# Mutating a minibinder against a BolA family transcriptional regulator

Target, a BolA family transcriptional regulator from Pseudomonadota: MIKVSLQDRIVQGLRDIYTPLFLEVVNDSEQHRGHKGMEGRKMAVGKLETHFTITLVCDAFRNLTRIQRHRHFYDILSKILEKKTYSEIHALSLRLVSPEEFERNL

Starting binder: GRRILYAFIVPDEEPGLYRAFYFYYDEDDEDRPDAFTTVRNSARPVTIEEIRRFIRRARREGATVIIDAYDPETGEYYPDLVEELERQ

Predicted starting complex, target first:
């Protein structure tokens, strides 16, 4: 049995459904960001502190408002993920843009 | 511009509890939809009553609230649930 990481499931699912011009998914887990308490222990770290930064460039976002893009994205992400998997995501940083917007803001 | 609170809720593994992913934005930012949006998760799973209190607090602070939800049992996405949540 081959196990697929959460990041790999997100990447594969988004590529399959959106067929994007560009997709980048980065796992910025809390421990990687260097935020720490005075003690320096893992006392505050949940084992499932997972932060994803996602840039998704796709025609589907053309002429959509920020809320419409987020609705579109959450609907699709929910179909990619299991219910349990959402409990593993602590934060998302999302850039959901059209190809024209992406090229304008390189 | 008007401040908006957007929240997306999903059921937690524990029955009766939910996770809320949320962010604030200014309506004036709609003409610049290409910036990163930082979406925050609730610190822990929350009850529906806790979500209602969150809605009321956000409105007291001047925000317009939009709530969406996903039902994994049916696979259906529900936009604009805020009025339904408040009827209780």
């Amino acid at each position: 049995m081959i196990k697929v990481s959460l990041q790999d499931r997100i990447v594969q699912g988004l590529r399959d459904i959106y067929t994007p011009l560009f997709l980048e998914v980065v796992n910025d887990s809390e421990q990687h960001r260097g935020h720490k308490g005075m003690e320096g222990r893992k006392m505050a770290v949940g084992k499932l502190e997972t932060h994803f930064t996602i840039t998704l460039v796709c025609d589907a976002f053309r002429n959509l408002t920020r809320i419409q893009r987020h609705r579109h994205f959450y609907d699709i992400l929910s179909k990619i993920l299991e219910k349990k998997t959402y409990s593993e995501i602590h934060a998302l940083s999302l850039r959901l843009v059209s190809p024209e917007e992406f090229e304008r803001n390189l | 511009g008007r401040r908006i609170l957007y929240a997306f809720i999903v059921p937690d593994e524990e029955p009766g509890l939910y996770r809320a992913f949320y962010f604030y934005y200014d309506e004036d930012d709609e003409d610049r939809p290409d910036a990163f949006t930082t979406v925050r998760n609730s610190a822990r799973p929350v009850t529906i009553e806790e979500i209602r209190r969150f809605i009321r607090r956000a409105r007291r602070e001047g925000a317009t609230v939009i709530i969406d939800a996903y039902d994994p049992e049916t696979g259906e996405y529900y936009p604009d649930l805020v009025e339904e949540l408040e009827r209780q």

All structures and binding effects described here were predicted by computation, not measured.

## P33E and T37S

The binder's loop residue P33 rested against target E101, while its T37, in strand 3, touched target H70 and hydrogen-bonded to R66 and the L94 backbone. The mutant was predicted to impair binding. S37 kept those contacts. E33 formed a salt bridge with target R104 but sat near E101, so repulsion may have offset the gain.

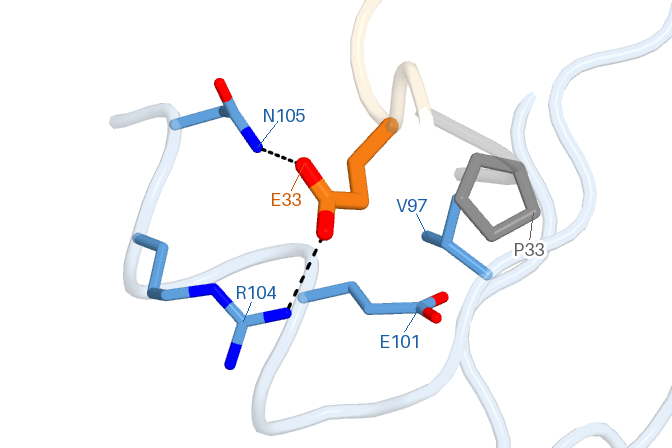
P33E near target E101, R104 and N105, with the old binder overlaid on the new pose (old side chain gray, new one orange, target residues blue). Each close-up shows one of several predicted models, with close polar atoms joined by dashes; a bond that most other predictions lack is treated as absent in the text.

## R19E, N41K, D68G and Y77G

R19 (strand 2) touched target S87, and N41 (strand 3) hydrogen-bonded to the backbone of target I89 and H90. D68 (strand 4) formed a salt bridge with target R71, and Y77 (strand 5) lay against R71, Y74 and D75.

This mutant was much less likely to bind, by the model. The binder shifted, with K41 meeting target Y74 and Y86 and E19 only grazing Y86. Neither glycine held a contact, which probably loosened the grip on the R71 helix.

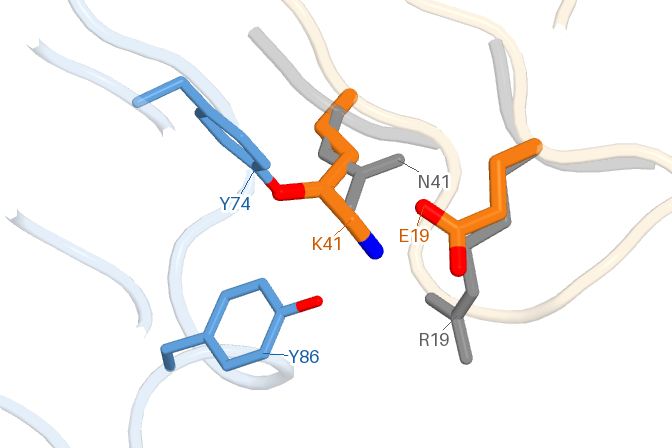
N41K and R19E with target Y74 and Y86, the old binder overlaid on the new pose.

## V10E, D12V, E30Q and P33Y

V10 (strand 1) touched target Y86. In the loops, D12 had no steady partner, E30 contacted target T65 and R66, and P33 met E101. The changes were expected to reduce affinity sharply. Y33 still reached E101, but Q30 disengaged and E10 hardly met Y86. Losing an acid near R66 and putting one beside an aromatic ring could both have contributed.

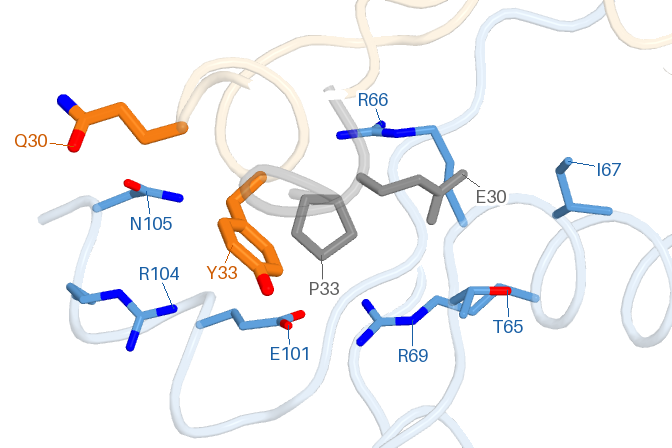
P33Y and E30Q with target T65, R66 and E101.

## E13Y, F23S, P33H and D80Q

Loop residues E13 and P33 touched target K84 and E101, F23 (strand 2) lay against target H70, and D80 (helix 2) brushed R71. The combination was predicted to be strongly deleterious. The model could not place the binder reliably, so contacts offer no explanation, though removing the F23 ring is a plausible cause.

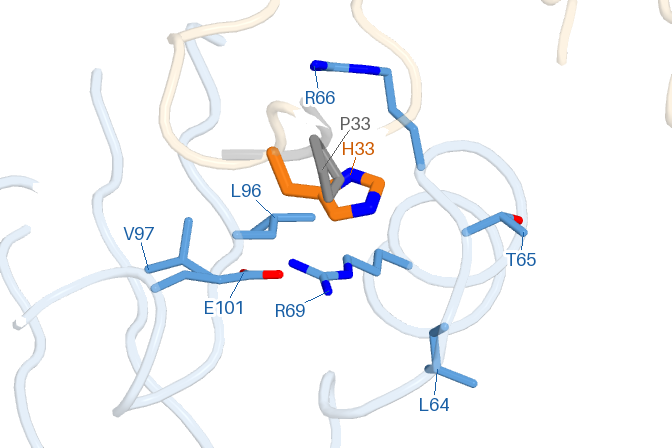
P33H with target R66, R69 and E101.

## E13K, R32K, V39F and N41K

E13 touched target K84, and the backbone of loop residue R32 bonded to target R66. In strand 3, V39 and N41 paired with the backbone of target L92 and H90. Predicted binding declined.

The pairing and the R66 bond survived, and F39 reached target Y74. However, K13 lost K84, perhaps through repulsion, and K41 lacked the asparagine's hydrogen bond to target I89.

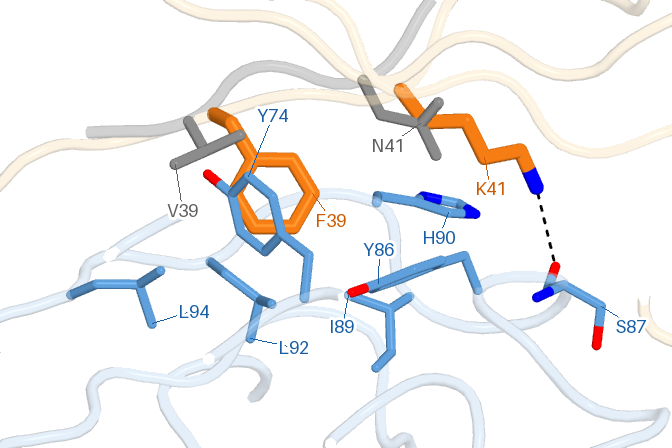
V39F and N41K with target Y74, H90, L92 and L94.

## R19H and Y70N

R19 contacted target S87, and Y70 (strand 4) rested on target S78. The pair was predicted to be deleterious. H19 kept S87 and added K83, whereas N70 merely skimmed target R71. The lost tyrosine surface may have been the cost, although binder Y6 and F8 also shed contacts.

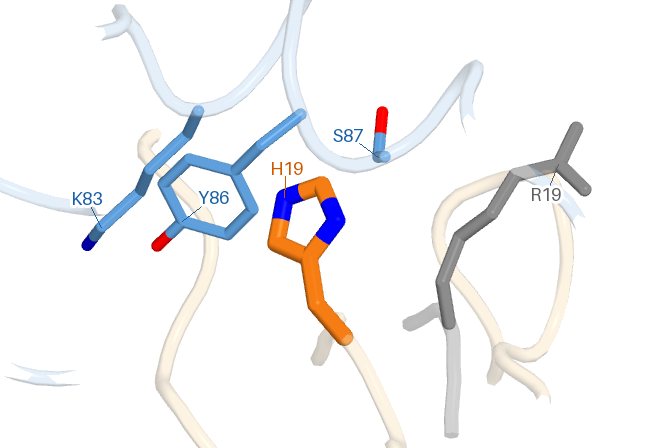
R19H with target K83, Y86 and S87.

## F8Y and P33G

F8 (strand 1) sat against target Y74 and Y86, and P33 against E101. Affinity was expected to fall substantially. Y8 retained only Y74, and G33 made just glancing contacts. An added hydroxyl may fit poorly among these rings, and glycine may have made the loop too flexible.

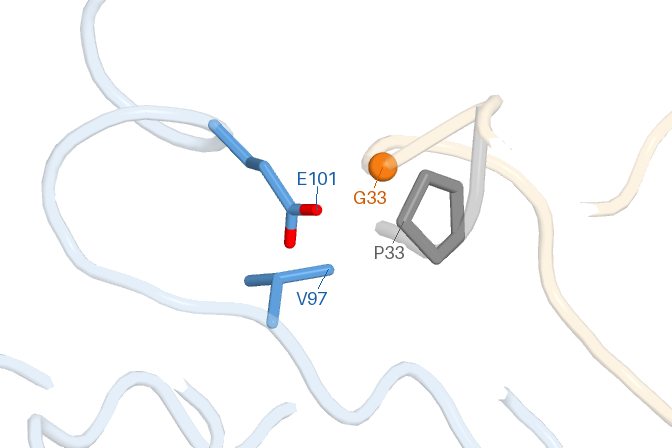
P33G near target V97 and E101, the old binder overlaid on the new pose.

## R32E and D68E

R32 bonded through its backbone to target R66, and D68 formed a salt bridge with target R71. This mutant was predicted to improve binding and became the running best, with both changes carried forward.

Both interactions persisted. Binder F21 gained target Y74 and S87 and F23 gained R66, while Y6 and F8 lost some packing. Reversing the charge near R66 probably suited this arginine-rich helix, and the longer E68 may have reached R71 more easily, but neither change was tested alone.

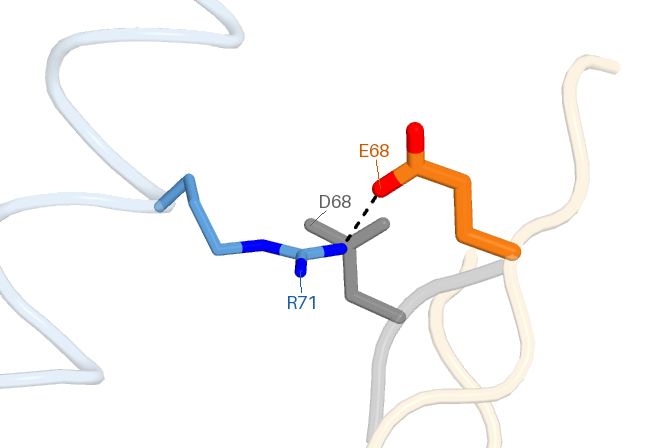
D68E with target R71.

## V10I and F36W

In the new running best, V10 grazed target Y86, and loop residue F36 covered target T53, S93, L94 and R95. The mutant was less likely to bind, by the model. I10 reached target K83 and W36 added I54, but binder E32 lost its R66 bond and F8 lost Y74. The bulkier residues may have displaced other parts of the interface.

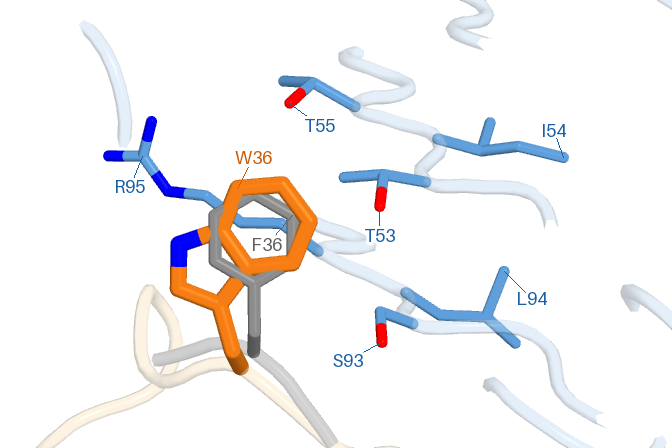
F36W with target T53, I54 and S93 to R95.

## F36W and R40E

F36 lay on the same target strands, and R40 (strand 3) lightly touched target H90 and A91. These changes were predicted to impair binding severely. W36 kept the phenylalanine's partners and E40 remained marginal, while binder F23 and Y25 lost target R66. Both W36 mutants fared poorly, suggesting that the larger ring is unhelpful, though each carried a second change.

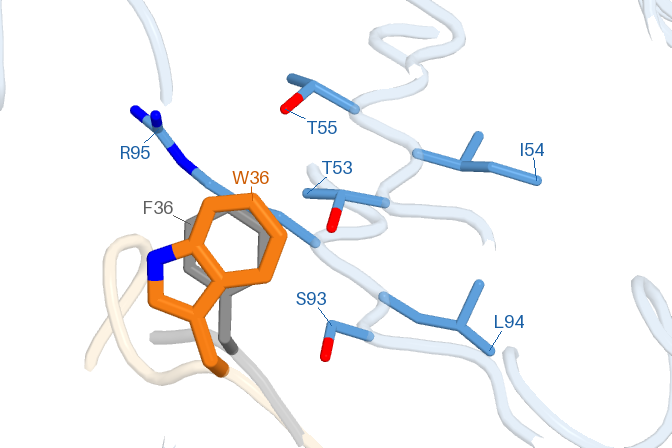
F36W with target T53, S93, L94 and R95.

## Y6F, T37S, N41I and A43N

Y6 (strand 1) touched target I67, and T37 contacted R66, H70 and L94. N41 hydrogen-bonded to the backbone of target S87, I89 and H90, and loop residue A43 brushed H90. A large drop in affinity was predicted.

F6 and N43 behaved like the old residues. S37 bonded to target H70 instead of R66, and I41 packed against Y86 and I89 but lost the H90 pairing, which may have frayed the end of the strand.

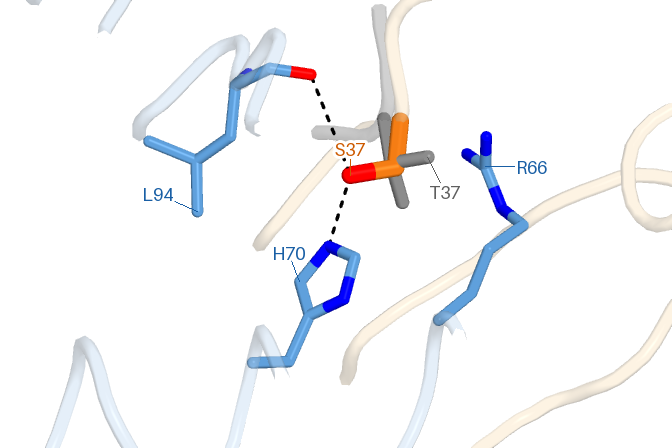
T37S with target R66, H70 and L94.

## Y6H and N41F

Y6 rested on target I67, and N41 made its backbone bonds around target H90. The mutant was expected to reduce affinity. H6 still touched I67, and F41 settled among target L77, L81, I89 and L92, but without pairing to H90. That missing bond, or the more polar histidine against I67, may have outweighed the new hydrophobic packing.

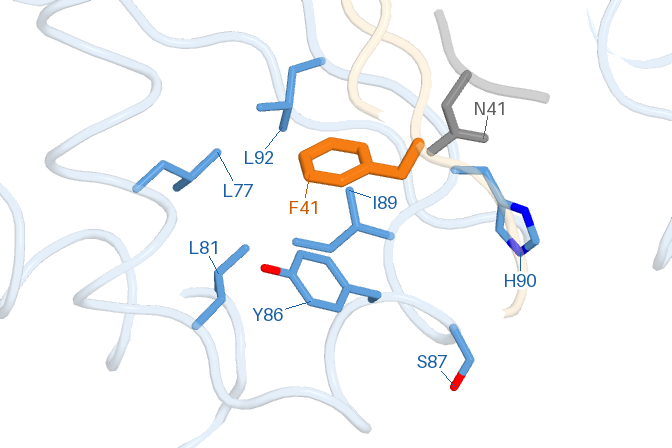
N41F with target L77, L81, I89 and L92.

## F21H, F23Y, E30S and N41Y

In strand 2, F21 contacted target Y74, Y86 and S87, and F23 contacted R66 and H70. E30 met target T65 and R66, and N41 bonded around H90. The model rated this mutant far less likely to bind and found no dependable placement for it. Making both central phenylalanines more polar is one possible reason, but there were no contacts to check.

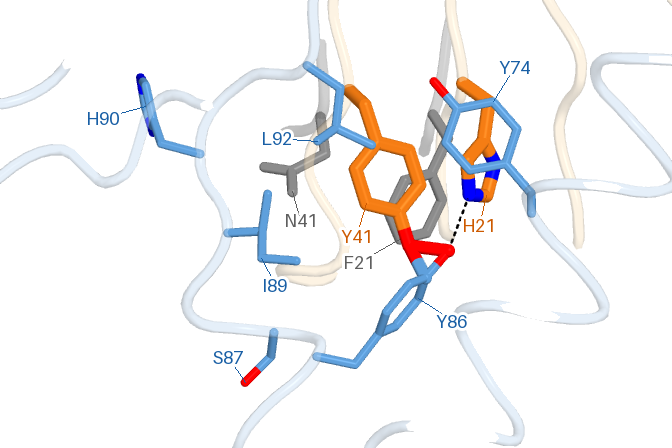
N41Y and F21H with target Y74, Y86, I89 and H90.

## F8Y, E32K, Y70E and E73N

F8 touched target Y74, E32 bonded to R66, and Y70 contacted R71 and D75. Loop residue E73 bonded to the backbone of target K83 and K84 and touched Y86. The set was predicted to be highly deleterious.

Y8 moved to target R71, and E70 and N73 lost steady contact. K32 kept its backbone bond but put positive charge back near R66, which may have compounded those losses.

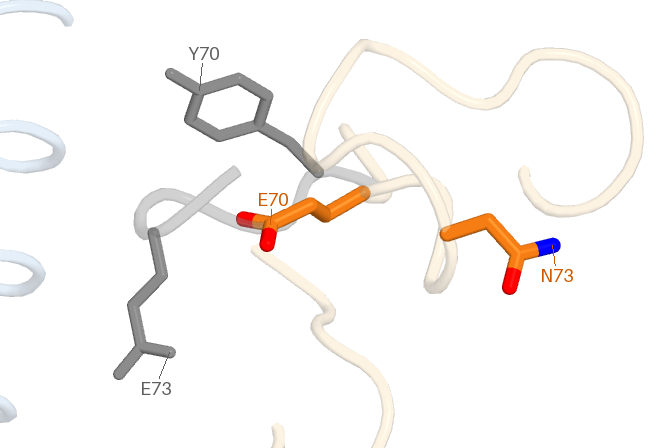
E73N and Y70E, the old binder overlaid on the new pose, with no target residue near enough to draw.

## G16D, R19H, N41F and R44P

Loop residues G16 and R44 had no steady partners, R19 touched target S87, and N41 bonded to the backbone of target S87, I89 and H90. The mutant was expected to enhance affinity, and all four changes passed into the running best.

F41 packed against target L77, Y86, I89, H90 and L92, this time preserving the H90 pairing. H19 met target Y86, P44 brushed S87, and D16 made no steady contact. Hydrophobic packing with intact strand pairing is a likely explanation. Still, N41F and R19H had each appeared in a mutant that fared worse, so context seems to matter.

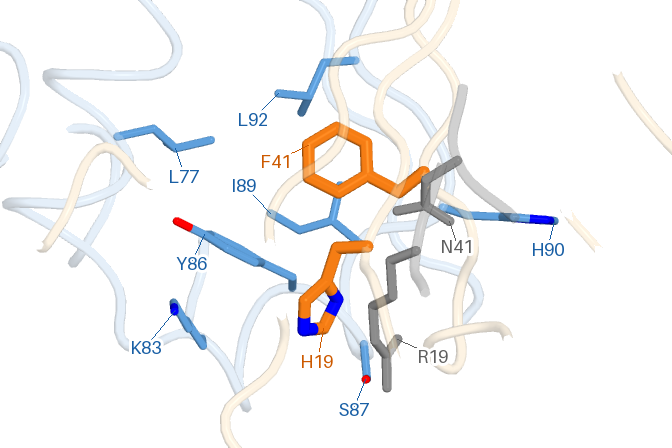
N41F and R19H with target L77, Y86, I89, H90 and L92.

## F21I, P33W, R40N and E73G

F21 lay against target Y74 and Y86, P33 against R66 and R69, and E73 against K83, while R40 grazed H90 and A91. Predicted binding was greatly impaired. I21 lost Y86, G73 lost K83, and N40 stayed peripheral. W33 turned to target E101 and R104, and binder T37 lost its R66 bond, suggesting a disturbed loop.

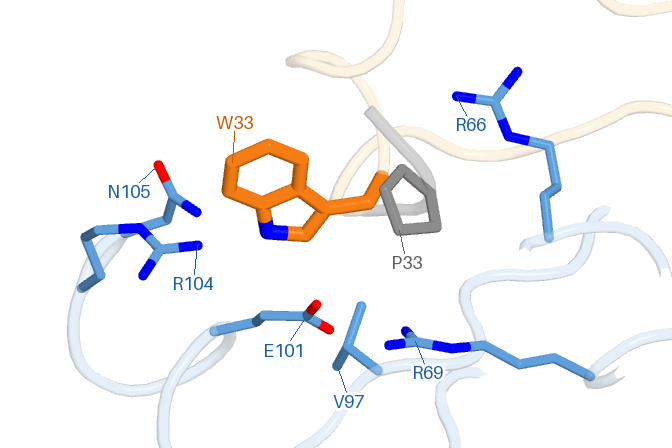
P33W with target R66, R69, E101 and R104.

## What this target wants from a binder

The best design carried G16D, R19H, R32E, N41F, R44P and D68E. It had a confidently modelled interface and was predicted to bind far better than the starting binder.

Final binder: GRRILYAFIVPDEEPDLYHAFYFYYDEDDEDEPDAFTTVRFSAPPVTIEEIRRFIRRARREGATVIIEAYDPETGEYYPDLVEELERQ

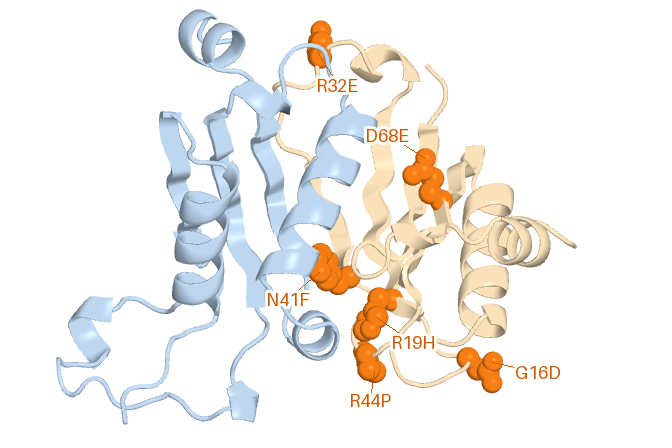
The final complex, with the target pale blue, the binder pale orange and the changed side chains as orange spheres.

The predictions favor a binder strand that pairs with target H90, L92 and L94 through positions 41, 39 and 37. They favor threonine at 37, bonded to target R66, and phenylalanine at 36, over the target's sheet. Phenylalanine at 41 suits the hydrophobic patch around target L77, I89 and L92, apparently provided the pairing survives.

Against the target's helices, the model prefers aromatic residues: binder Y6 and Y25 at I67, F23 at R66 and H70, F8 at Y74, and F21 at Y74 and Y86. It also favors acids near the target's basic residues, with binder E32 by R66, E68 by R71 and E73 by K83.

The predictions argue against replacing P33, enlarging F36, making the central phenylalanines smaller or more polar, placing lysine at 32 or 41, or cutting contact residues down to glycine. Every mutant combined several changes, so these preferences for single positions remain inferences.